A protein surface that mixes helices with loops poses an awkward chemical problem. Greasy side chains, charges and bare backbone groups lie side by side, and a binder has to cover the first without stripping the others of water and offering nothing in return. The surface here belongs to the methylated-DNA--[protein]-cysteine S-methyltransferase of Secundilactobacillus malefermentans, and the binder is a 115-residue nanobody.

The target sequence: MQISLNQLTLPNFKLWIGVSKRGLVFVGAPNGAKDEINNFYDPATIDTTEISNLDVFKKWFVSYFAGRKSAMPPIDRTIGTDFQKRVWRTLEQVTYGTTVSYGELAEKMGQKTAARAVAHAVSHNPVMYLVPCHRVIKSDGKIGQYSAGPELKAALLKMESQGGELEWPSTTP

The starting nanobody: QVQLQESGGGLVQAGGSLRLSCAASGSIAGFNSMTWYRQAPGKQREWVATMLSSGITVYASSVEGRFTLSRDNAKNTVYLQMNSLKPEDTAVYYCNLGRGRDNYWGQGTQVTVSS

Predicted complex (target, then binder):
């Protein structure tokens, strides 16, 4: 699999995205490092070839971070183990502004005893925002793990609860 | 327009406790989020903790286990209980309440932790 890595410039921050011939395979943290993608894919499979339909992907992110809906961009759904793919497909059903527990997610998959394995798969999601791992929390109401850190997860949940724009970095007065 | 006033700051010895209050001029029952930030001299403002109306709470790693968010809707006040304070917690603390596309800020309260 060959991945084209490009950086999107959004109104308030930049995002690295990785795209295969089938669609999106990686989305980084706001202002994240170029090499963040190496946590998920072999660097030998990644180049900086310009993505021909970059605006299709950019449009969704601009809309999402502004609190608006838009048409889903293509996502490469062939990535990951069979179990990871099932977890991530179930995650996509968790709607904007809502949350589920790790146990509830496992139950939706028909595997209610698999909450720890589900949490592991959730934490290894390479396609943030579109596959909304930030919407999965612990049953006690605590945030749980998030690969891009607890501040970003809190900011995303705050944004979605309000229907507003993402404030990032969250330090603006 | 809602106005916020932080209070409860002051000077405290390391290991001590403070409770910060964020009093709103109107009802807080309709707010979606309640967040505390802090800013030390010469540093960027940093996020401390967020509580959502759903009850979800999240804390920065540096304060988790020591700080607790709460609210009292009858008093239109949000609280930050700060225990086991460290000199590194010295900062001006700011309250933020979010409703829809609106975010409201207080003017800040100084916390100073002596060694």
């Amino acid at each position: 699999m060959q991945i084209s890595l490009n950086q999107l410039t959004l109104p308030n921050f930049k995002l690295w995205i990785g795209v295969s011939k089938r669609g999106l395979v990686f989305v980084g943290a706001p202002n994240g490092a170029k090499d963040e993608i190496n946590n998920f894919y072999d660097p030998a499979t990644i180049d900086t070839t310009e993505i021909s339909n970059l605006d299709v992907f950019k449009k969704w992110f601009v809309s999402y971070f502004a609190g608006r809906k838009s048409a889903m961009p293509p996502i490469d759904r062939t990535i990951g183990t069979d179990f990871q793919k099932r977890v991530w497909r179930t995650l996509e059903q968790v709607t904007y502004g809502t949350t589920v527990s790790y146990g509830e997610l496992a139950e939706k998959m028909g595997q209610k005893t698999a909450a720890r394995a589900v949490a592991h798969a959730v934490s290894h999601n390479p396609v943030m925002y579109l596959v909304p791992c930030h919407r999965v929390i612990k049953s006690d109401g605590k945030i749980g793990q998030y690969s891009a850190g607890p501040e970003l997860k809190a900011a995303l949940l705050k944004m979605e609860s309000q229907g507003g724009e993402l404030e990032w970095p969250s330090t603006t007065p | 327009q809602v106005q916020l006033q932080e209070s409860g700051g002051g000077l405290v010895q390391a290991g001590g406790s403070l409770r910060l209050s964020c009093a709103a001029s109107g009802s807080i029952a309709g707010f979606n989020s309640m967040t505390w930030y802090r800013q030390a001299p010469g540093k960027q403002r940093e996020w401390v903790a967020t509580m959502l109306s759903s009850g979800i709470t999240v804390y920065a790693s540096s304060v988790e286990g020591r700080f607790t968010l709460s609210r009292d809707n009858a008093k239109n006040t949000v609280y930050l209980q700060m225990n086991s304070l460290k000199p590194e917690d010295t900062a001006v603390y700011y309250c933020n309440l979010g409703r829809g596309r609106d975010n409201y800020w207080g003017q800040g309260t100084q916390v100073t932790v002596s060694s």

Residues are numbered sequentially along each chain, not by an antibody scheme. Every structure, and every gain, loss or tie, is a computational estimate rather than a measurement. Each variant makes one substitution in the incumbent, the best nanobody so far, and is judged against it.

With Arg101Leu installed, the nanobody is predicted to be a far inferior binder. In CDR3, Arg101 hydrogen-bonds to the backbone of target Ala66 and rests against Gly164. Leucine is shorter and has no side-chain donor, which may be why the variant finds no reliable binding position.

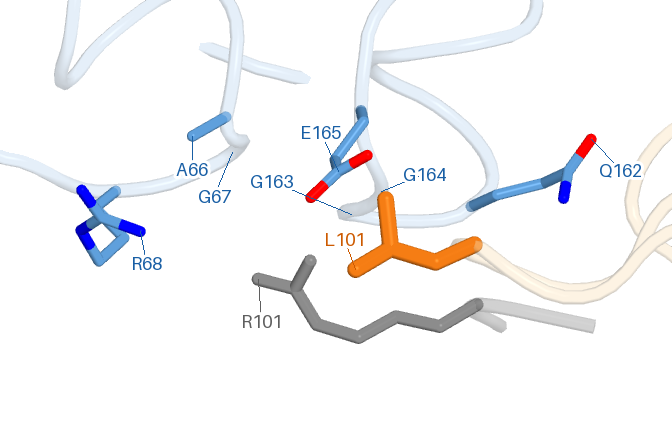
Arg101Leu laid onto the incumbent's pose near Ala66 and Gly164, with the old side chain gray, the new one orange and target residues blue. In every panel, a dashed line is a polar contact in that particular model; a bond that most other predictions lack is treated as absent in the text.

Introduced into CDR3, Gly98Lys gives a predicted affinity that is severely compromised. The glycine only grazes target Gln162, and with lysine there the complex cannot be modelled convincingly. So slight a contact explains little, but a long side chain may simply not fit.

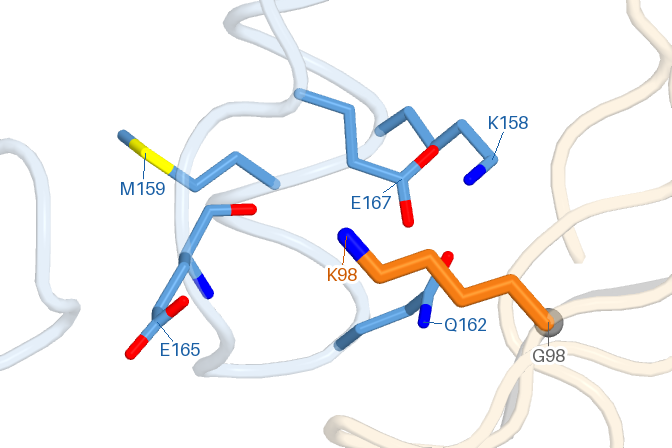
Gly98Lys overlaid on the incumbent's pose, with target Lys158, Gln162 and Glu165.

For the Ser33Gln variant, computed affinity falls steeply. Ser33, in CDR1, lies against target Lys158 and hydrogen-bonds to Gln162. Glutamine can make hydrogen bonds too, yet no dependable pose emerges, suggesting that the polar group must sit close to the nanobody's backbone.

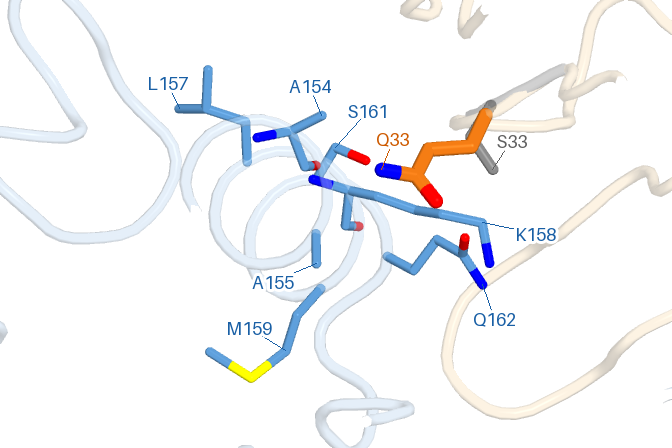
Ser33Gln superimposed on the incumbent's pose, beside target Lys158, Ser161 and Gln162.

For the Asp102Lys variant, the modelled interface binds better. Old and new CDR3 side chains alike only brush target Gln162, so direct contacts do not explain the gain. Reversing the charge might suit the nearby acidic stretch containing target Glu165 and Glu167, though no salt bridge from the lysine appears. This variant becomes the incumbent.

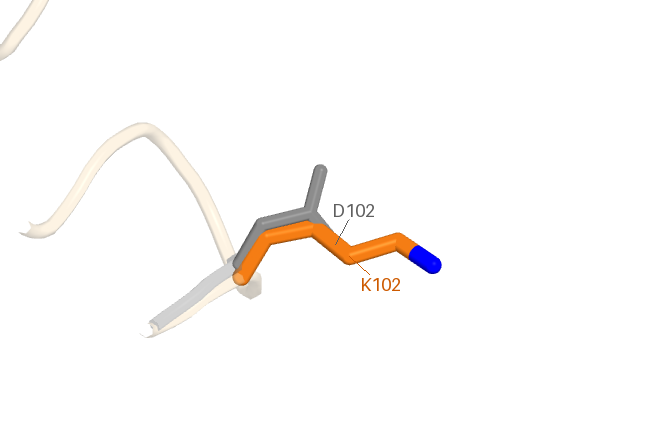
Asp102Lys, with no target residue close enough to be drawn.

As for Val58Ile, the nanobody is expected to end up binding better. In CDR2, valine nestles against target Ile143 and Ala154, and isoleucine keeps the same partners. Its extra carbon plausibly fills this hydrophobic patch more completely while preserving the branched shape. Ile58 is carried forward with Lys102.

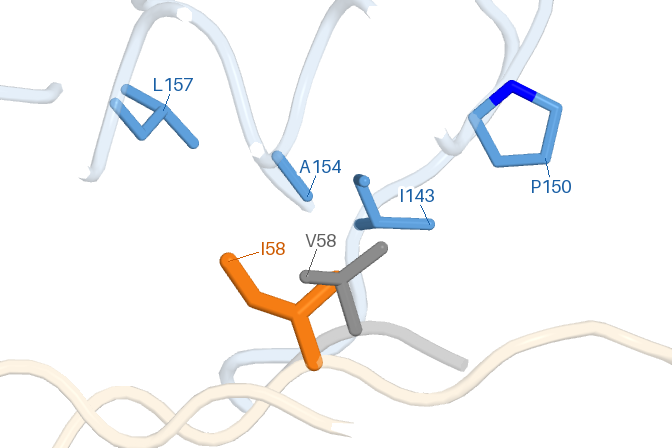
Val58Ile among target Ile143, Pro150, Ala154 and Leu157.

With Ser33Pro in place, the model predicts a much poorer binder. The incumbent's serine touches target Lys158 and Gln162 and hydrogen-bonds to the latter, whereas the proline variant has no credible docking. Proline removes the hydroxyl and constrains the backbone. Together with the glutamine result, this points to a need for something both small and polar.

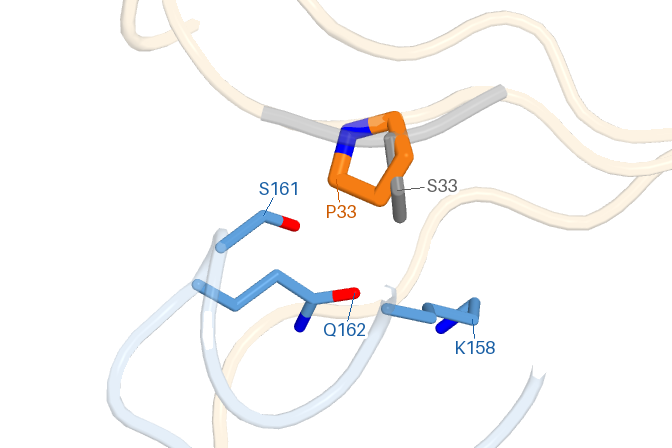
Ser33Pro laid over the incumbent's pose, near target Lys158, Ser161 and Gln162.

Gly98Ser leaves the predicted affinity badly compromised. The glycine's glancing contact with target Gln162 gives way to a complex too uncertain to interpret. Serine is small and uncharged, so lysine's length and charge are unlikely to be the whole problem at this position.

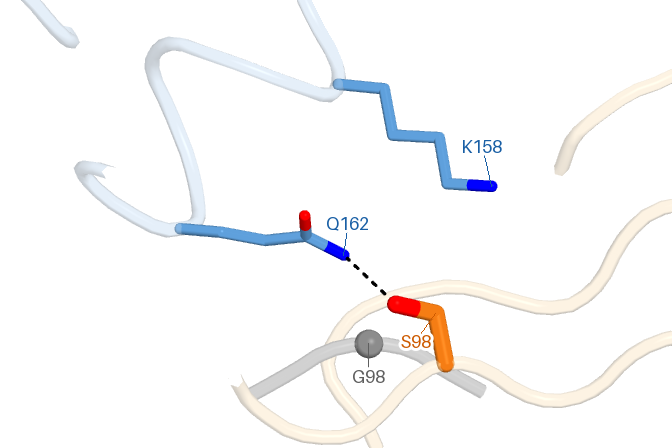
Gly98Ser with target Lys158 and Gln162.

For the Gly98Ala variant, estimated affinity drops sharply. Only a methyl group is added at the fringe of target Gln162, yet the nanobody no longer settles into a trustworthy pose. Perhaps there is no room for any side chain, or CDR3 needs backbone angles that only glycine adopts easily.

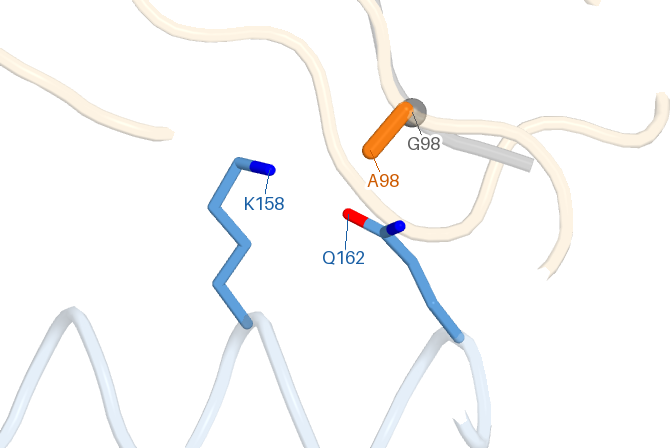
Gly98Ala placed on the incumbent's pose, next to target Lys158 and Gln162.

With Ile56Arg, the interface is computed to bind better. In CDR2, isoleucine leans on target Thr99 and Ile137. Arginine keeps the Ile137 contact and hydrogen-bonds to Thr99, so its hydrocarbon stem and polar tip seem well matched to this mixed patch.

The surroundings shift too. Nanobody Trp47 picks up target Ile143, Leu52 reaches target Ser161, and the Ser53 backbone hydrogen-bonds to that same serine. Meanwhile, nanobody Asn32 gives up its packing on Ser161 and its bond to that residue's backbone, and Ser33 loses touch with target Lys158. The gain may therefore reflect this resettling as well as the arginine's own bond. Arg56 joins the incumbent.

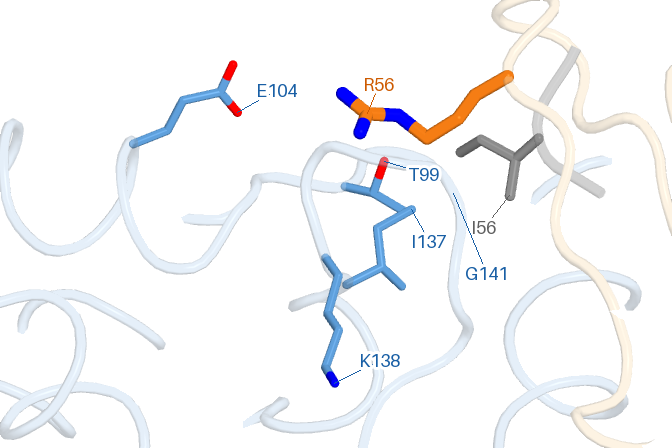
Ile56Arg with target Thr99, Glu104 and Ile137.

As for Ser53Ala, the nanobody ends up binding about as well as before in the prediction. This CDR2 serine hydrogen-bonds to target Ser161 through both backbone and side chain, and alanine retains the backbone bond. The hydroxyl appears dispensable, perhaps because water is an equally good partner for it. The incumbent keeps its serine.

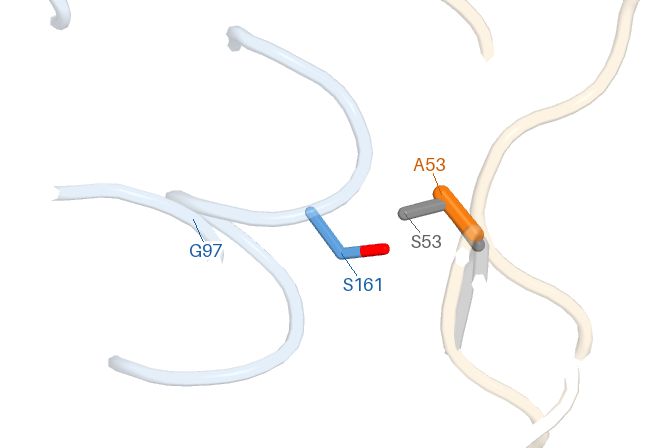
Ser53Ala beside target Gly97 and Ser161.

With Gly98Asn installed, the nanobody is expected to prove a far weaker binder. Once more, a passing contact with target Gln162 is replaced by an unresolved binding mode. Asparagine often stands in for glycine in tight turns, so its failure hints at lack of space, although an unusually strict backbone requirement remains possible.

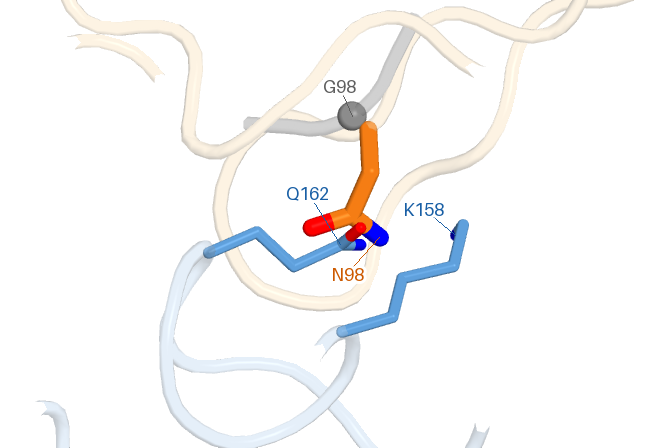
Gly98Asn overlaid on the incumbent's pose, by target Lys158 and Gln162.

Introduced into CDR3, Asn103His greatly diminishes the modelled affinity. Asn103 hydrogen-bonds to target Lys158, Gln162 and Glu167, its compact amide serving as both donor and acceptor. Histidine can play both roles, but its larger ring probably cannot reproduce the geometry, and the variant cannot be placed on the target with confidence.

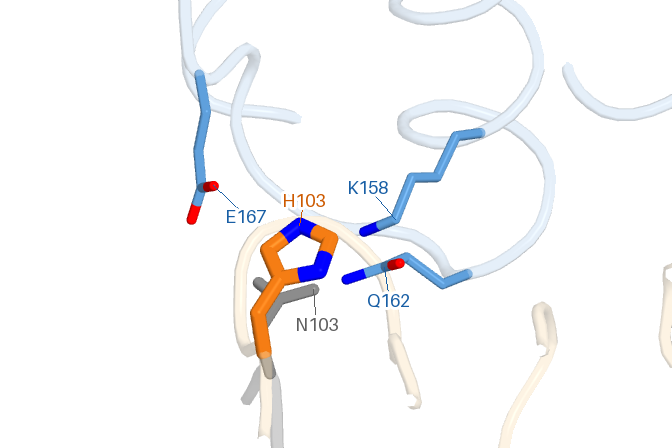
Asn103His superimposed on the incumbent's pose, among target Lys158, Gln162 and Glu167.

For the Leu52Ile variant, predicted affinity falls a long way. Leu52, in CDR2, sits against target Leu157 and Ser161, while its isomer yields no convincing complex. Isoleucine is similarly greasy but branches nearer the backbone, so shape seems to matter against this helix.

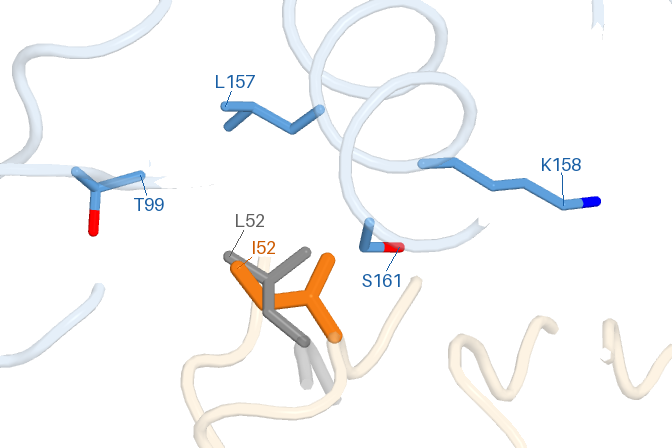
Leu52Ile near target Leu157, Lys158 and Ser161.

For the Asn32Ser variant, the computed interface binds essentially no differently. In the incumbent, this CDR1 residue hydrogen-bonds to target Ser161 through its own backbone and touches Gln162. Serine does both, suggesting that the amide side chain adds little. The substitution is not kept.

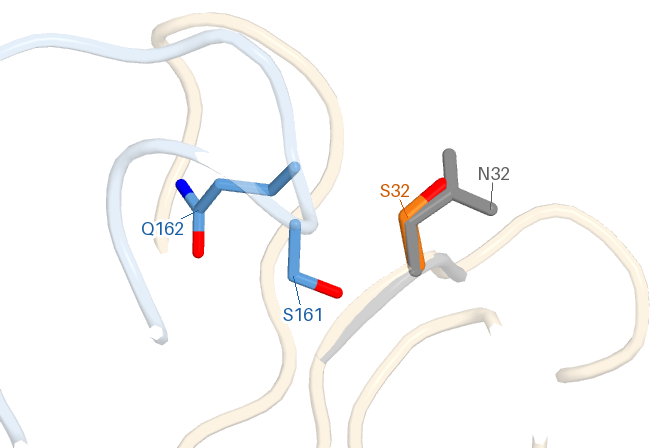
Asn32Ser with target Ser161 and Gln162.

As for Leu52Asp, the nanobody is predicted to bind far worse. Leucine's fit against target Leu157 and Ser161 gives way to no reliable arrangement at all. Aspartate branches at the same point as leucine but is shorter, and would put a charge against hydrocarbon. Taken with the isoleucine result, the position appears to need both leucine's shape and its nonpolar character.

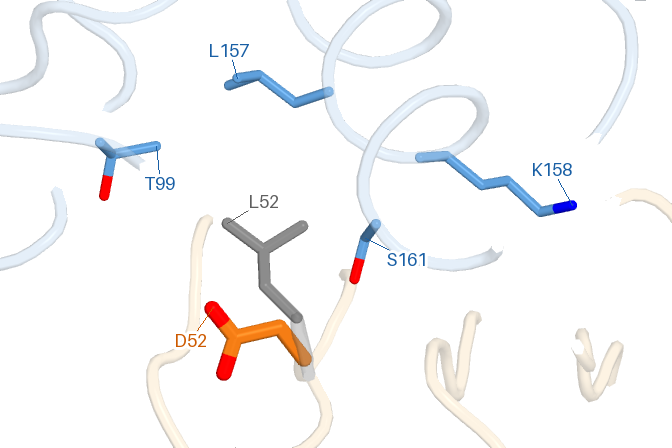
Leu52Asp laid onto the incumbent's pose, near target Leu157, Lys158 and Ser161.

With Thr35Leu installed, the forecast is a much inferior binder. Thr35, in CDR1, only skims target Lys158, and the leucine variant has no well-defined pose. That faint contact does not account for the loss, though the bulkier side chain could crowd the lysine or disturb the nanobody's own packing.

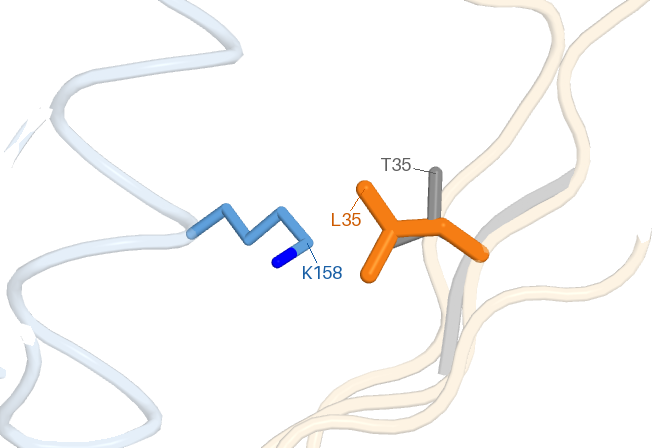
Thr35Leu overlaid on the incumbent's pose, beside target Lys158.

The best design overall combines Ile56Arg, Val58Ile and Asp102Lys. It is predicted to bind far better than the starting nanobody, and its interface is modelled with confidence.

Its sequence: QVQLQESGGGLVQAGGSLRLSCAASGSIAGFNSMTWYRQAPGKQREWVATMLSSGRTIYASSVEGRFTLSRDNAKNTVYLQMNSLKPEDTAVYYCNLGRGRKNYWGQGTQVTVSS

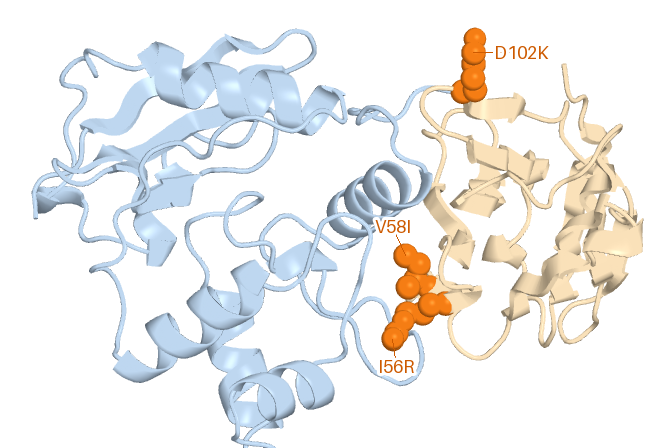
The final complex, with the target pale blue, the nanobody pale orange and the side chains at positions 56, 58 and 102 as orange spheres.

What the predictions favor on this target is a close polar fit around the helix bearing Lys158, Ser161 and Gln162. Nanobody Ser33 bonds to Gln162, and Asn103 ties that residue to Lys158 and Glu167, so both positions seem to need compact hydrogen-bonding side chains. Nanobody Asn96 and the Gly100 backbone complete this network. Target Ser161 can be met by the backbone at positions 32 and 53, where serine and alanine, respectively, are tolerated.

Alongside, the hydrophobic patch of target Ile143, Ala154 and Leu157 is covered by nanobody Trp47, Leu52 and Ile58, with leucine preferred at 52 and isoleucine at 58. Long, positive side chains suit the edges: Arg56 against target Thr99 and Ile137, Arg101 reaching the Ala66 backbone and pairing with Glu165, and Lys102, whose benefit has no clear contact behind it. The framework also contributes contacts that no variant tests, with Glu64 pairing with target Lys142, and Gln39, Arg45, Tyr94 and Trp105 holding the tail from Thr171 to Pro173.

The models argue against any side chain at 98, glutamine or proline at 33, histidine at 103, isoleucine or aspartate at 52, and leucine at 35 or 101. Even residues that make hardly any contact, such as nanobody Gly98 and Thr35, are best kept small.